The target is the addiction module toxin RelE, from unclassified Acidobacteriota.

Target sequence: MSWTVSYTETAAKAIRKLDPQVKARVRAAIDALREDPHRGKSLQLTLKGLYSWRTGDWRILYRIEAQKIQILVITVGHRREVYDRIRELLK

Starting nanobody, numbered sequentially: EVQLAESGGGLVEPGGSLRLSCAASGRIASILAMGWGRQAPGKQRELVATISSGGSAKYVDSVKGRFTISRDNAKNTVYLQMNSLKPEDTAVYYCNALWVDEDYDFYYSWGQGTQVTVSS

Computed backbone of the complex, before any changes:
């Protein structure tokens, strides 16, 4: 079973601004999640339903919407930027 | 790896108080949040309280007003002050943490647990 992928406006903008080689790697990493979106790291302690997936120094923050058989990509960024964003959400 | 070491559990009468502590150690670059869960016999583990690195605390409704979570970031330690204890608070209490290593990989860890028994 293959999951569909959707993107928030924030995620789409972030991906569009990536260098082409990074963008391709990020897309391949997102495609890997379509086989099993639970492969990512769950952030369930305080950010229930939110997951982080990695490729190199890049992180993909996403949600699994099981009723729609859909992965919602929330944002993509460099590992430090994603960490800082998560810290802010947990403030 | 990471170790979460709980202490402070015990046997207490209804209406009594206990203070739990949990220290995190190991190869930790940063802790984003720590907290407490509990598991009563025959029940699923439930989150009880969490506190973020910024000090924001959240509680499950059944313990609001009775339990207080606090932390000491310098020691990577979290505390749970439990007042006005009831028999239904009897459970194994587990420390938990959301943390990152030096590569900014996320981990979610649980401790071994400490028994809290509220009985007359």
């Amino acid at each position: 079973m293959s999951w569909t992928v959707s993107y928030t406006e924030t995620a789409a903008k972030a991906i569009r601004k990536l260098d082409p080689q990074v963008k391709a790697r990020v897309r391949a990493a997102i495609d890997a999640l379509r086989e099993d979106p639970h492969r990512g790291k769950s952030l369930q302690l305080t950010l229930k339903g939110l997951y982080s997936w990695r490729t190199g120094d890049w992180r993909i923050l996403y949600r699994i919407e099981a009723q729609k058989i859909q992965i919602l990509v929330i944002t993509v960024g460099h590992r430090r930027e994603v960490y800082d964003r998560i810290r802010e959400l947990l403030k | 790896e990471v170790q979460l070491a709980e202490s402070g559990g015990g046997l207490v009468e209804p209406g009594g108080s206990l203070r739990l502590s949990c220290a995190a150690s190991g190869r930790i670059a940063s802790i984003l949040a720590m907290g407490w869960g509990r598991q009563a016999p025959g029940k699923q583990r439930e989150l009880v309280a969490t506190i973020s690195s910024g000090g924001s605390a959240k509680y499950v409704d059944s313990v609001k007003g009775r339990f207080t979570i606090s932390r000491d970031n310098a020691k990577n330690t979290v505390y749970l002050q439990m007042n006005s204890l009831k028999p239904e608070d009897t459970a194994v209490y587990y420390c938990n943490a959301l943390w990152v290593d030096e590569d900014y990989d996320f981990y979610y860890s649980w401790g071994q647990g400490t028994q809290v028994t509220v009985s007359s």

All structures and binding changes here are computed predictions, not observations.

## Step 1: S52A

Q: What's the likely effect of S52A on the starting design, our first reference?

A: Likely no real change in binding. The binder's S52, in CDR2, hydrogen bonds to the backbone of target L90. Alanine gives up that bond but still rests against L90, so the hydroxyl seems dispensable. The reference stays.

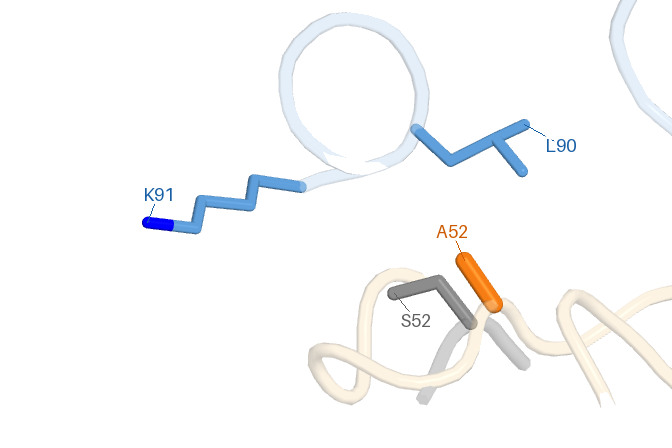
S52A beside target L90 and K91, with old side chains gray, new ones orange and target residues blue throughout the close-ups. Dashes in these pictures mark polar contacts in a single prediction; the text counts only contacts that most of the models share.

## Step 2: Y104V

Q: True or false: Y104V would outperform the reference.

A: False, it is predicted to underperform. In CDR3, Y104 lies against target R79, R80 and Y83 and hydrogen bonds to R80. The variant has no reliable pose, probably because valine is too short to cover this helical surface.

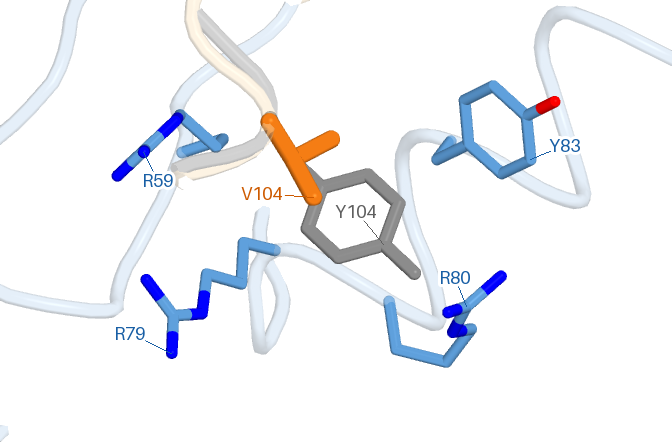
Y104V with target R59, R79, R80 and Y83.

## Step 3: T50K+F106Y

Q: Suppose we introduce T50K+F106Y. What happens to binding?

A: Predicted binding increases, and this becomes the reference. In CDR2, K50 keeps threonine's contact with target L45 and adds a hydrogen bond to its backbone. In CDR3, Y106 sits against target L43, S52 and I86 as phenylalanine did, though a backbone bond to target K41 goes. Lysine's reach may help, but either substitution could be responsible.

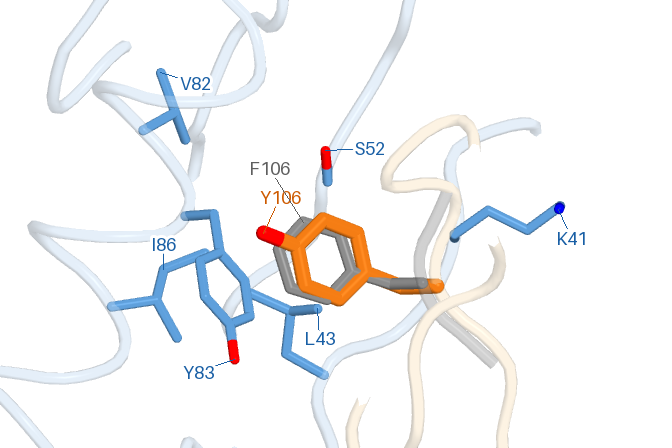
F106Y among target K41, L43, S52, V82, Y83 and I86.

## Step 4: K50T+D103G+Y106F+Y108P

Q: What would you expect K50T+D103G+Y106F+Y108P to do to binding, if anything?

A: Probably weaken it greatly. Besides undoing step 3, it removes the salt bridge from CDR3's D103 to target R79. P108 touches target Q44 but not L45, where tyrosine covered both. The binder's S30 and A33 also lose their contacts, and new ones from its W110 apparently don't compensate.

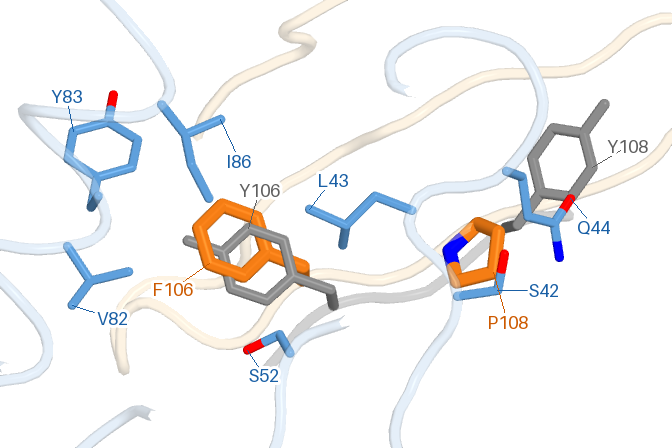
Y106F+Y108P with target L43, Q44, Y83 and I86.

## Step 5: D105W+Y107Q

Q: Is the effect of D105W+Y107Q on affinity positive, negative or null?

A: Strongly negative in the prediction, with no dependable pose. Both positions are in CDR3, where D105 forms a salt bridge with target R54 and Y107 only grazes target K41. Trading that charge pair for a bulky neutral ring is the likelier cause, though neither substitution is tested alone.

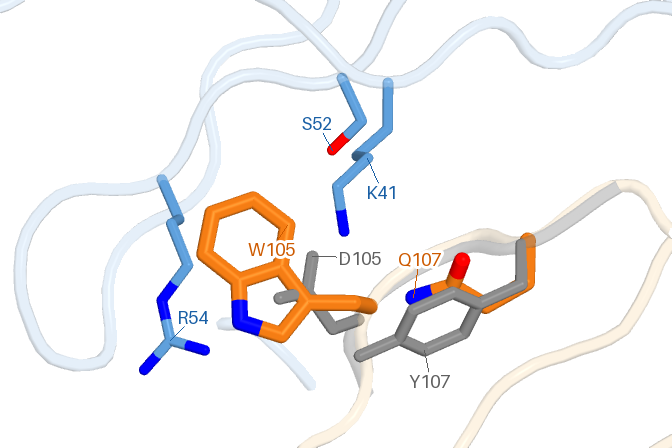
D105W+Y107Q laid onto the reference pose, near target K41, S52 and R54.

## Step 6: S52M+L98I

Q: Does S52M+L98I reduce the binder's affinity?

A: Yes, the model says it does. M52 trades serine's hydrogen bond for contact with target T46 and L90. In CDR3, I98 keeps leucine's contacts with target L43 and L45 and adds T46, while the binder's A33 loses L45. These contacts don't clearly explain the drop.

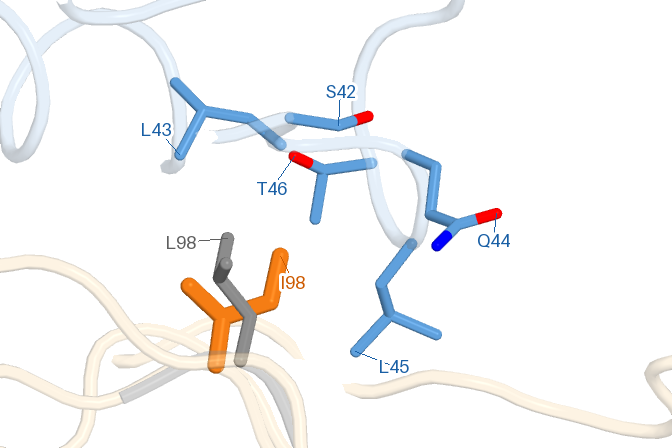
L98I along target S42, L43, Q44, L45 and T46.

## Step 7: Y106Q+Y108T

Q: What's the likely effect of Y106Q+Y108T?

A: Likely a loss in binding, with a different pose. Q106 leaves the tyrosine's site at target L43, S52 and I86 to touch L45 and hydrogen bond with T46. T108 loses target Q44 and L45. The new polar bonds seem a poor substitute for the rings' packing.

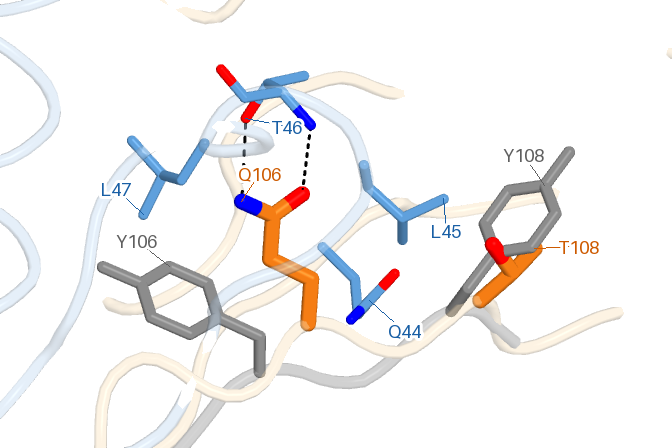
Y106Q+Y108T with the old binder laid onto the new pose, near target Q44, L45, T46 and L47.

## Step 8: Y106I

Q: True or false: Y106I would bind better than the reference.

A: False, it is predicted to bind far worse. Isoleucine keeps target L43 and makes a backbone bond to K41, but no longer reaches the target's S52 or I86. The binder's D103 and Y104 also lose polar contacts. Being hydrophobic seems insufficient here: a broad ring may hold this stretch of CDR3 in place.

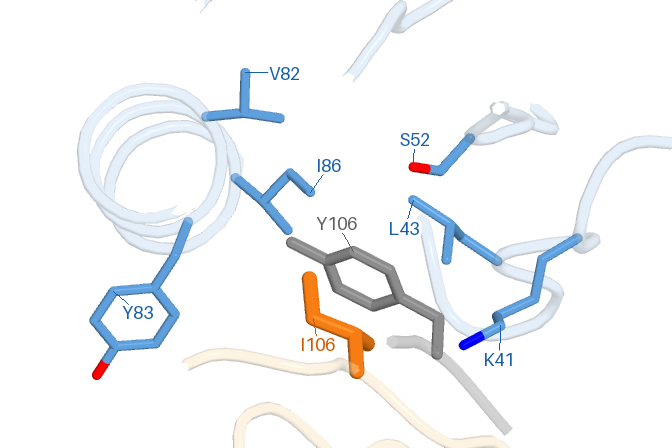
Y106I among target K41, L43, S52, V82, Y83 and I86.

## Step 9: Y106R+Y108S

Q: If we introduce Y106R+Y108S, what happens to binding?

A: Predicted binding decreases sharply, and the pose becomes uncertain. Serine removes the ring that covered target Q44 and L45. Arginine brings positive charge to the largely nonpolar site at target L43 and I86, plausibly a poor match.

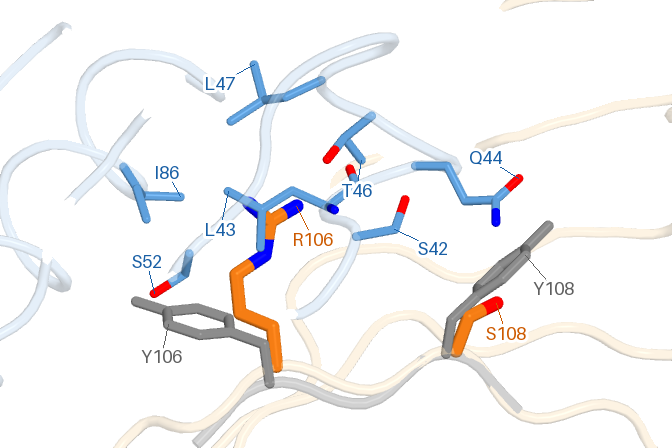
Y106R+Y108S laid onto the reference pose, near target L43, Q44, S52 and I86.

## Step 10: K50T+S56G+Y106F+Y108S

Q: What would you expect from K50T+S56G+Y106F+Y108S?

A: Probably no change in binding, so the reference holds. F106 nestles against target L43, V82, Y83 and I86, while T50 shifts from target L45 to T46. S108 only brushes target S42 and Q44, and CDR2's G56 skims K91. The contacts don't explain why undoing step 3 costs nothing here, but the tie suggests a ring matters more at 106 than at 108.

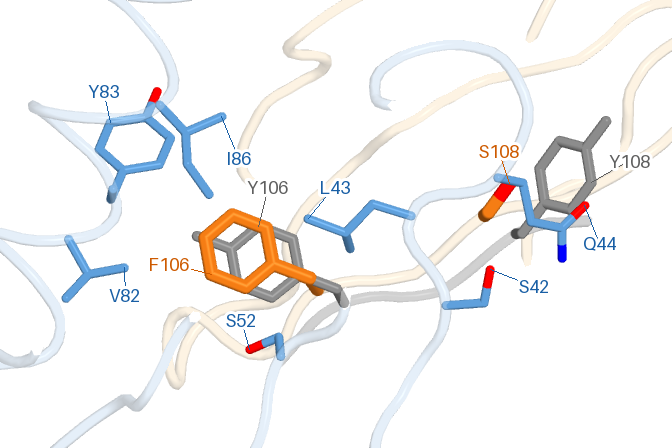
Y106F+Y108S with target S42, L43, Q44, V82, Y83 and I86.

## Step 11: I31F+A33P+D103G+D105E

Q: Is the effect of I31F+A33P+D103G+D105E positive, negative or null?

A: Very negative for predicted affinity, with no trustworthy pose. In CDR1, I31 has no steady contact and A33 touches target L45. D103G removes the salt bridge to target R79, and D105E lengthens the side chain paired with target R54. Proline and glycine could also reshape the loops, so no single cause stands out.

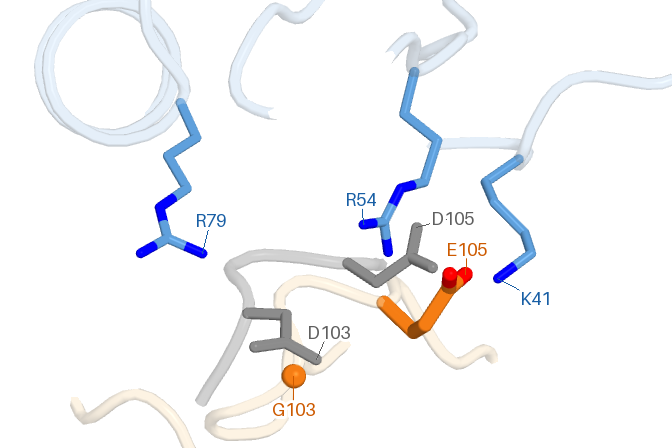
D105E+D103G laid onto the reference pose, near target K41, R54 and R79.

## Step 12: G54D

Q: Does G54D reduce affinity?

A: Yes, the predicted drop is large, and the model finds no convincing pose. The binder's G54 makes no steady target contact, so lost contacts don't explain it. CDR2 may need glycine's flexibility, or aspartate may sit badly near the target's C-terminus.

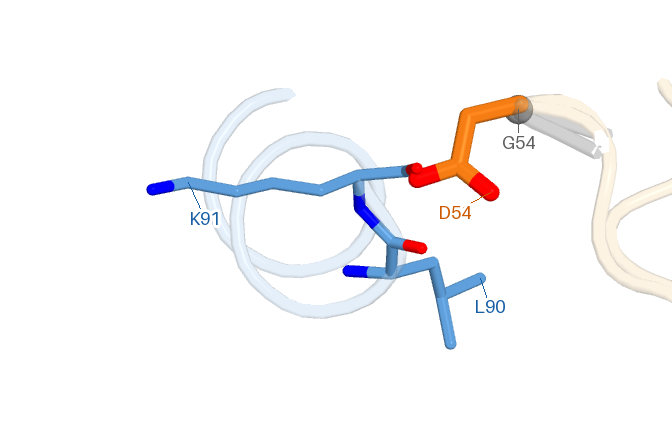
G54D laid onto the reference pose, near target L90 and K91.

## Step 13: Y107F

Q: What's the likely effect of Y107F?

A: Likely no real change in binding. Both rings only skim target K41, so the hydroxyl appears to add little. The reference keeps tyrosine.

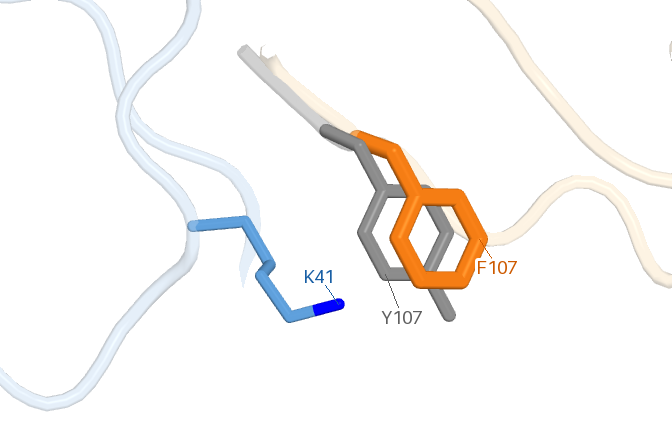
Y107F beside target K41.

## Step 14: L32W

Q: True or false: L32W would outperform the reference.

A: False, it is expected to fall far short, without a reliable pose. In CDR1, L32 fits against Y83, R87 and L90 on the target's helix. Tryptophan is probably too large for that space.

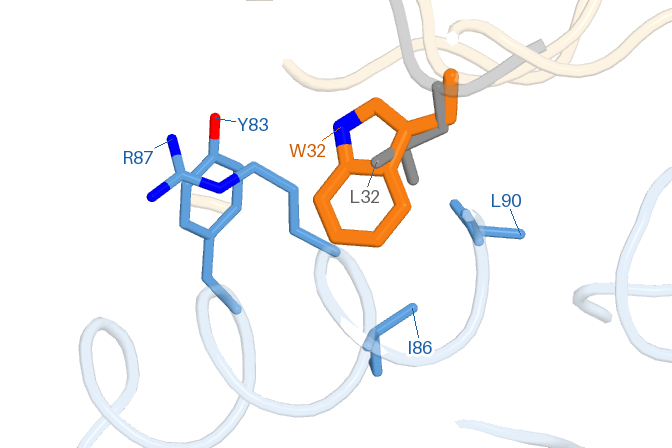
L32W against target Y83, I86, R87 and L90.

## Step 15: S30G+S52L+S53P+D103N

Q: Say we introduce S30G+S52L+S53P+D103N. What happens to binding?

A: Predicted binding increases, giving a new reference. In CDR2, L52 swaps a hydrogen bond for packing against target L90, and P53 presses on target R87 and L90, where serine only grazed R87. The binder's L32 gains target I86, though its L98 loses L45. G30 gives up a hydrogen bond to target Y83, and N103 drops the R79 salt bridge while keeping its backbone bond to target R59. Better nonpolar packing on the helix may outweigh these losses, but no substitution is isolated.

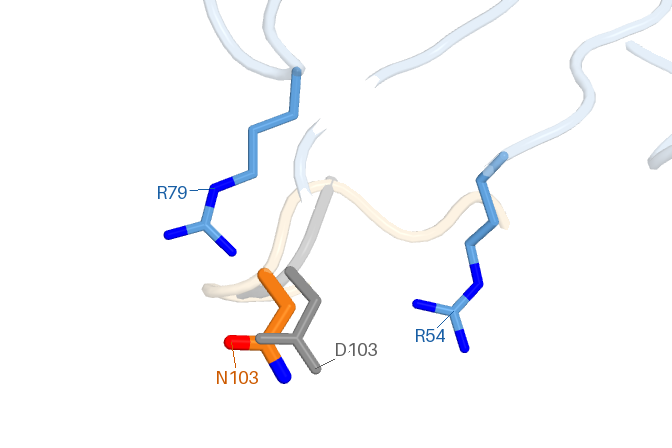
D103N near target R54 and R79.

## Step 16: L32Y+L52I+P53L+Y104M

Q: What would you expect L32Y+L52I+P53L+Y104M to do?

A: Probably weaken binding a great deal, and no credible pose emerges. All four original residues touch the target's helical stretch from R79 to L90. Enlarging L32 and removing the ring at 104 echo steps 14 and 2, though the CDR2 substitutions may also contribute.

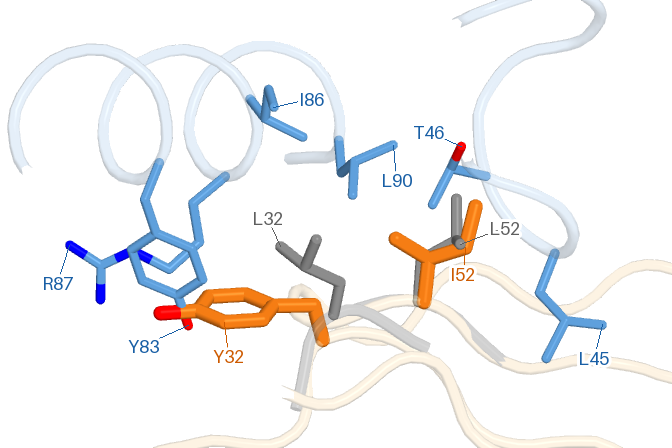
L32Y+L52I laid onto the reference pose, near target Y83, I86, R87 and L90.

## Step 17: S56R

Q: Is the effect of S56R on affinity positive, negative or null?

A: Positive, as modelled, and it is carried forward. S56 has no steady contact, whereas arginine hydrogen bonds to the backbone of target L90 and K91. Its length and positive charge plausibly suit the exposed oxygens at the chain's end, even though the binder's L52 loses touch with L90.

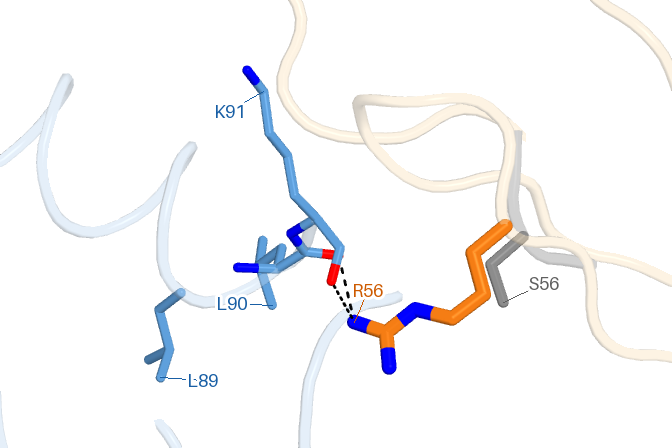
S56R near target L89, L90 and K91.

## What this target wants

The best design carries S30G+T50K+S52L+S53P+S56R+D103N+F106Y. It is predicted to bind far better than the start, with a confidently modelled interface.

Final sequence: EVQLAESGGGLVEPGGSLRLSCAASGRIAGILAMGWGRQAPGKQRELVAKILPGGRAKYVDSVKGRFTISRDNAKNTVYLQMNSLKPEDTAVYYCNALWVDENYDYYYSWGQGTQVTVSS

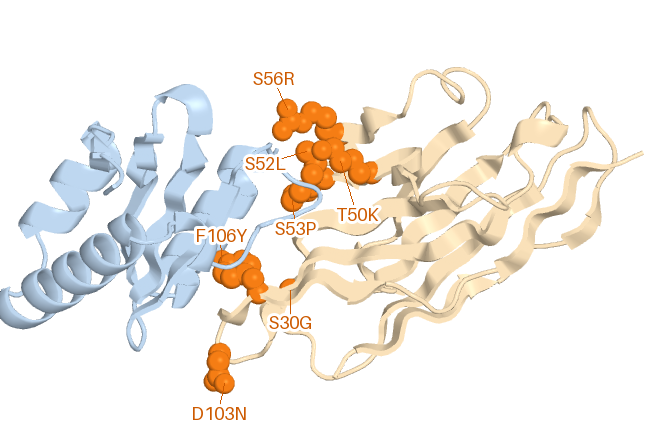
The final complex, target pale blue and binder pale orange, with side chains that differ from the start as orange spheres.

The predictions favor aromatic rings in CDR3: Y104 against target R79, R80 and Y83, and tyrosine or phenylalanine at 106 against target L43 and I86. Between them, D105 pairs with target R54 and R59 and looks worth keeping, although it was never changed alone.

Along the target's helix, they favor moderately sized nonpolar residues, with the binder's L32 against Y83, I86, R87 and L90, and its P53 against L90. Long, basic CDR2 side chains reach the target's backbone: R56 at L90 and K91, and, with less certain benefit, K50 around L45 and T46. The binder's A33, L47, N96 and Y108 surround target L45.

The hydroxyls at binder positions 52 and 107 appear optional, as can be the ring at 108 and the charge at 103. The predictions argue against bulky rings at 32, aspartate in place of the binder's G54, and nonaromatic side chains at 104 or 106.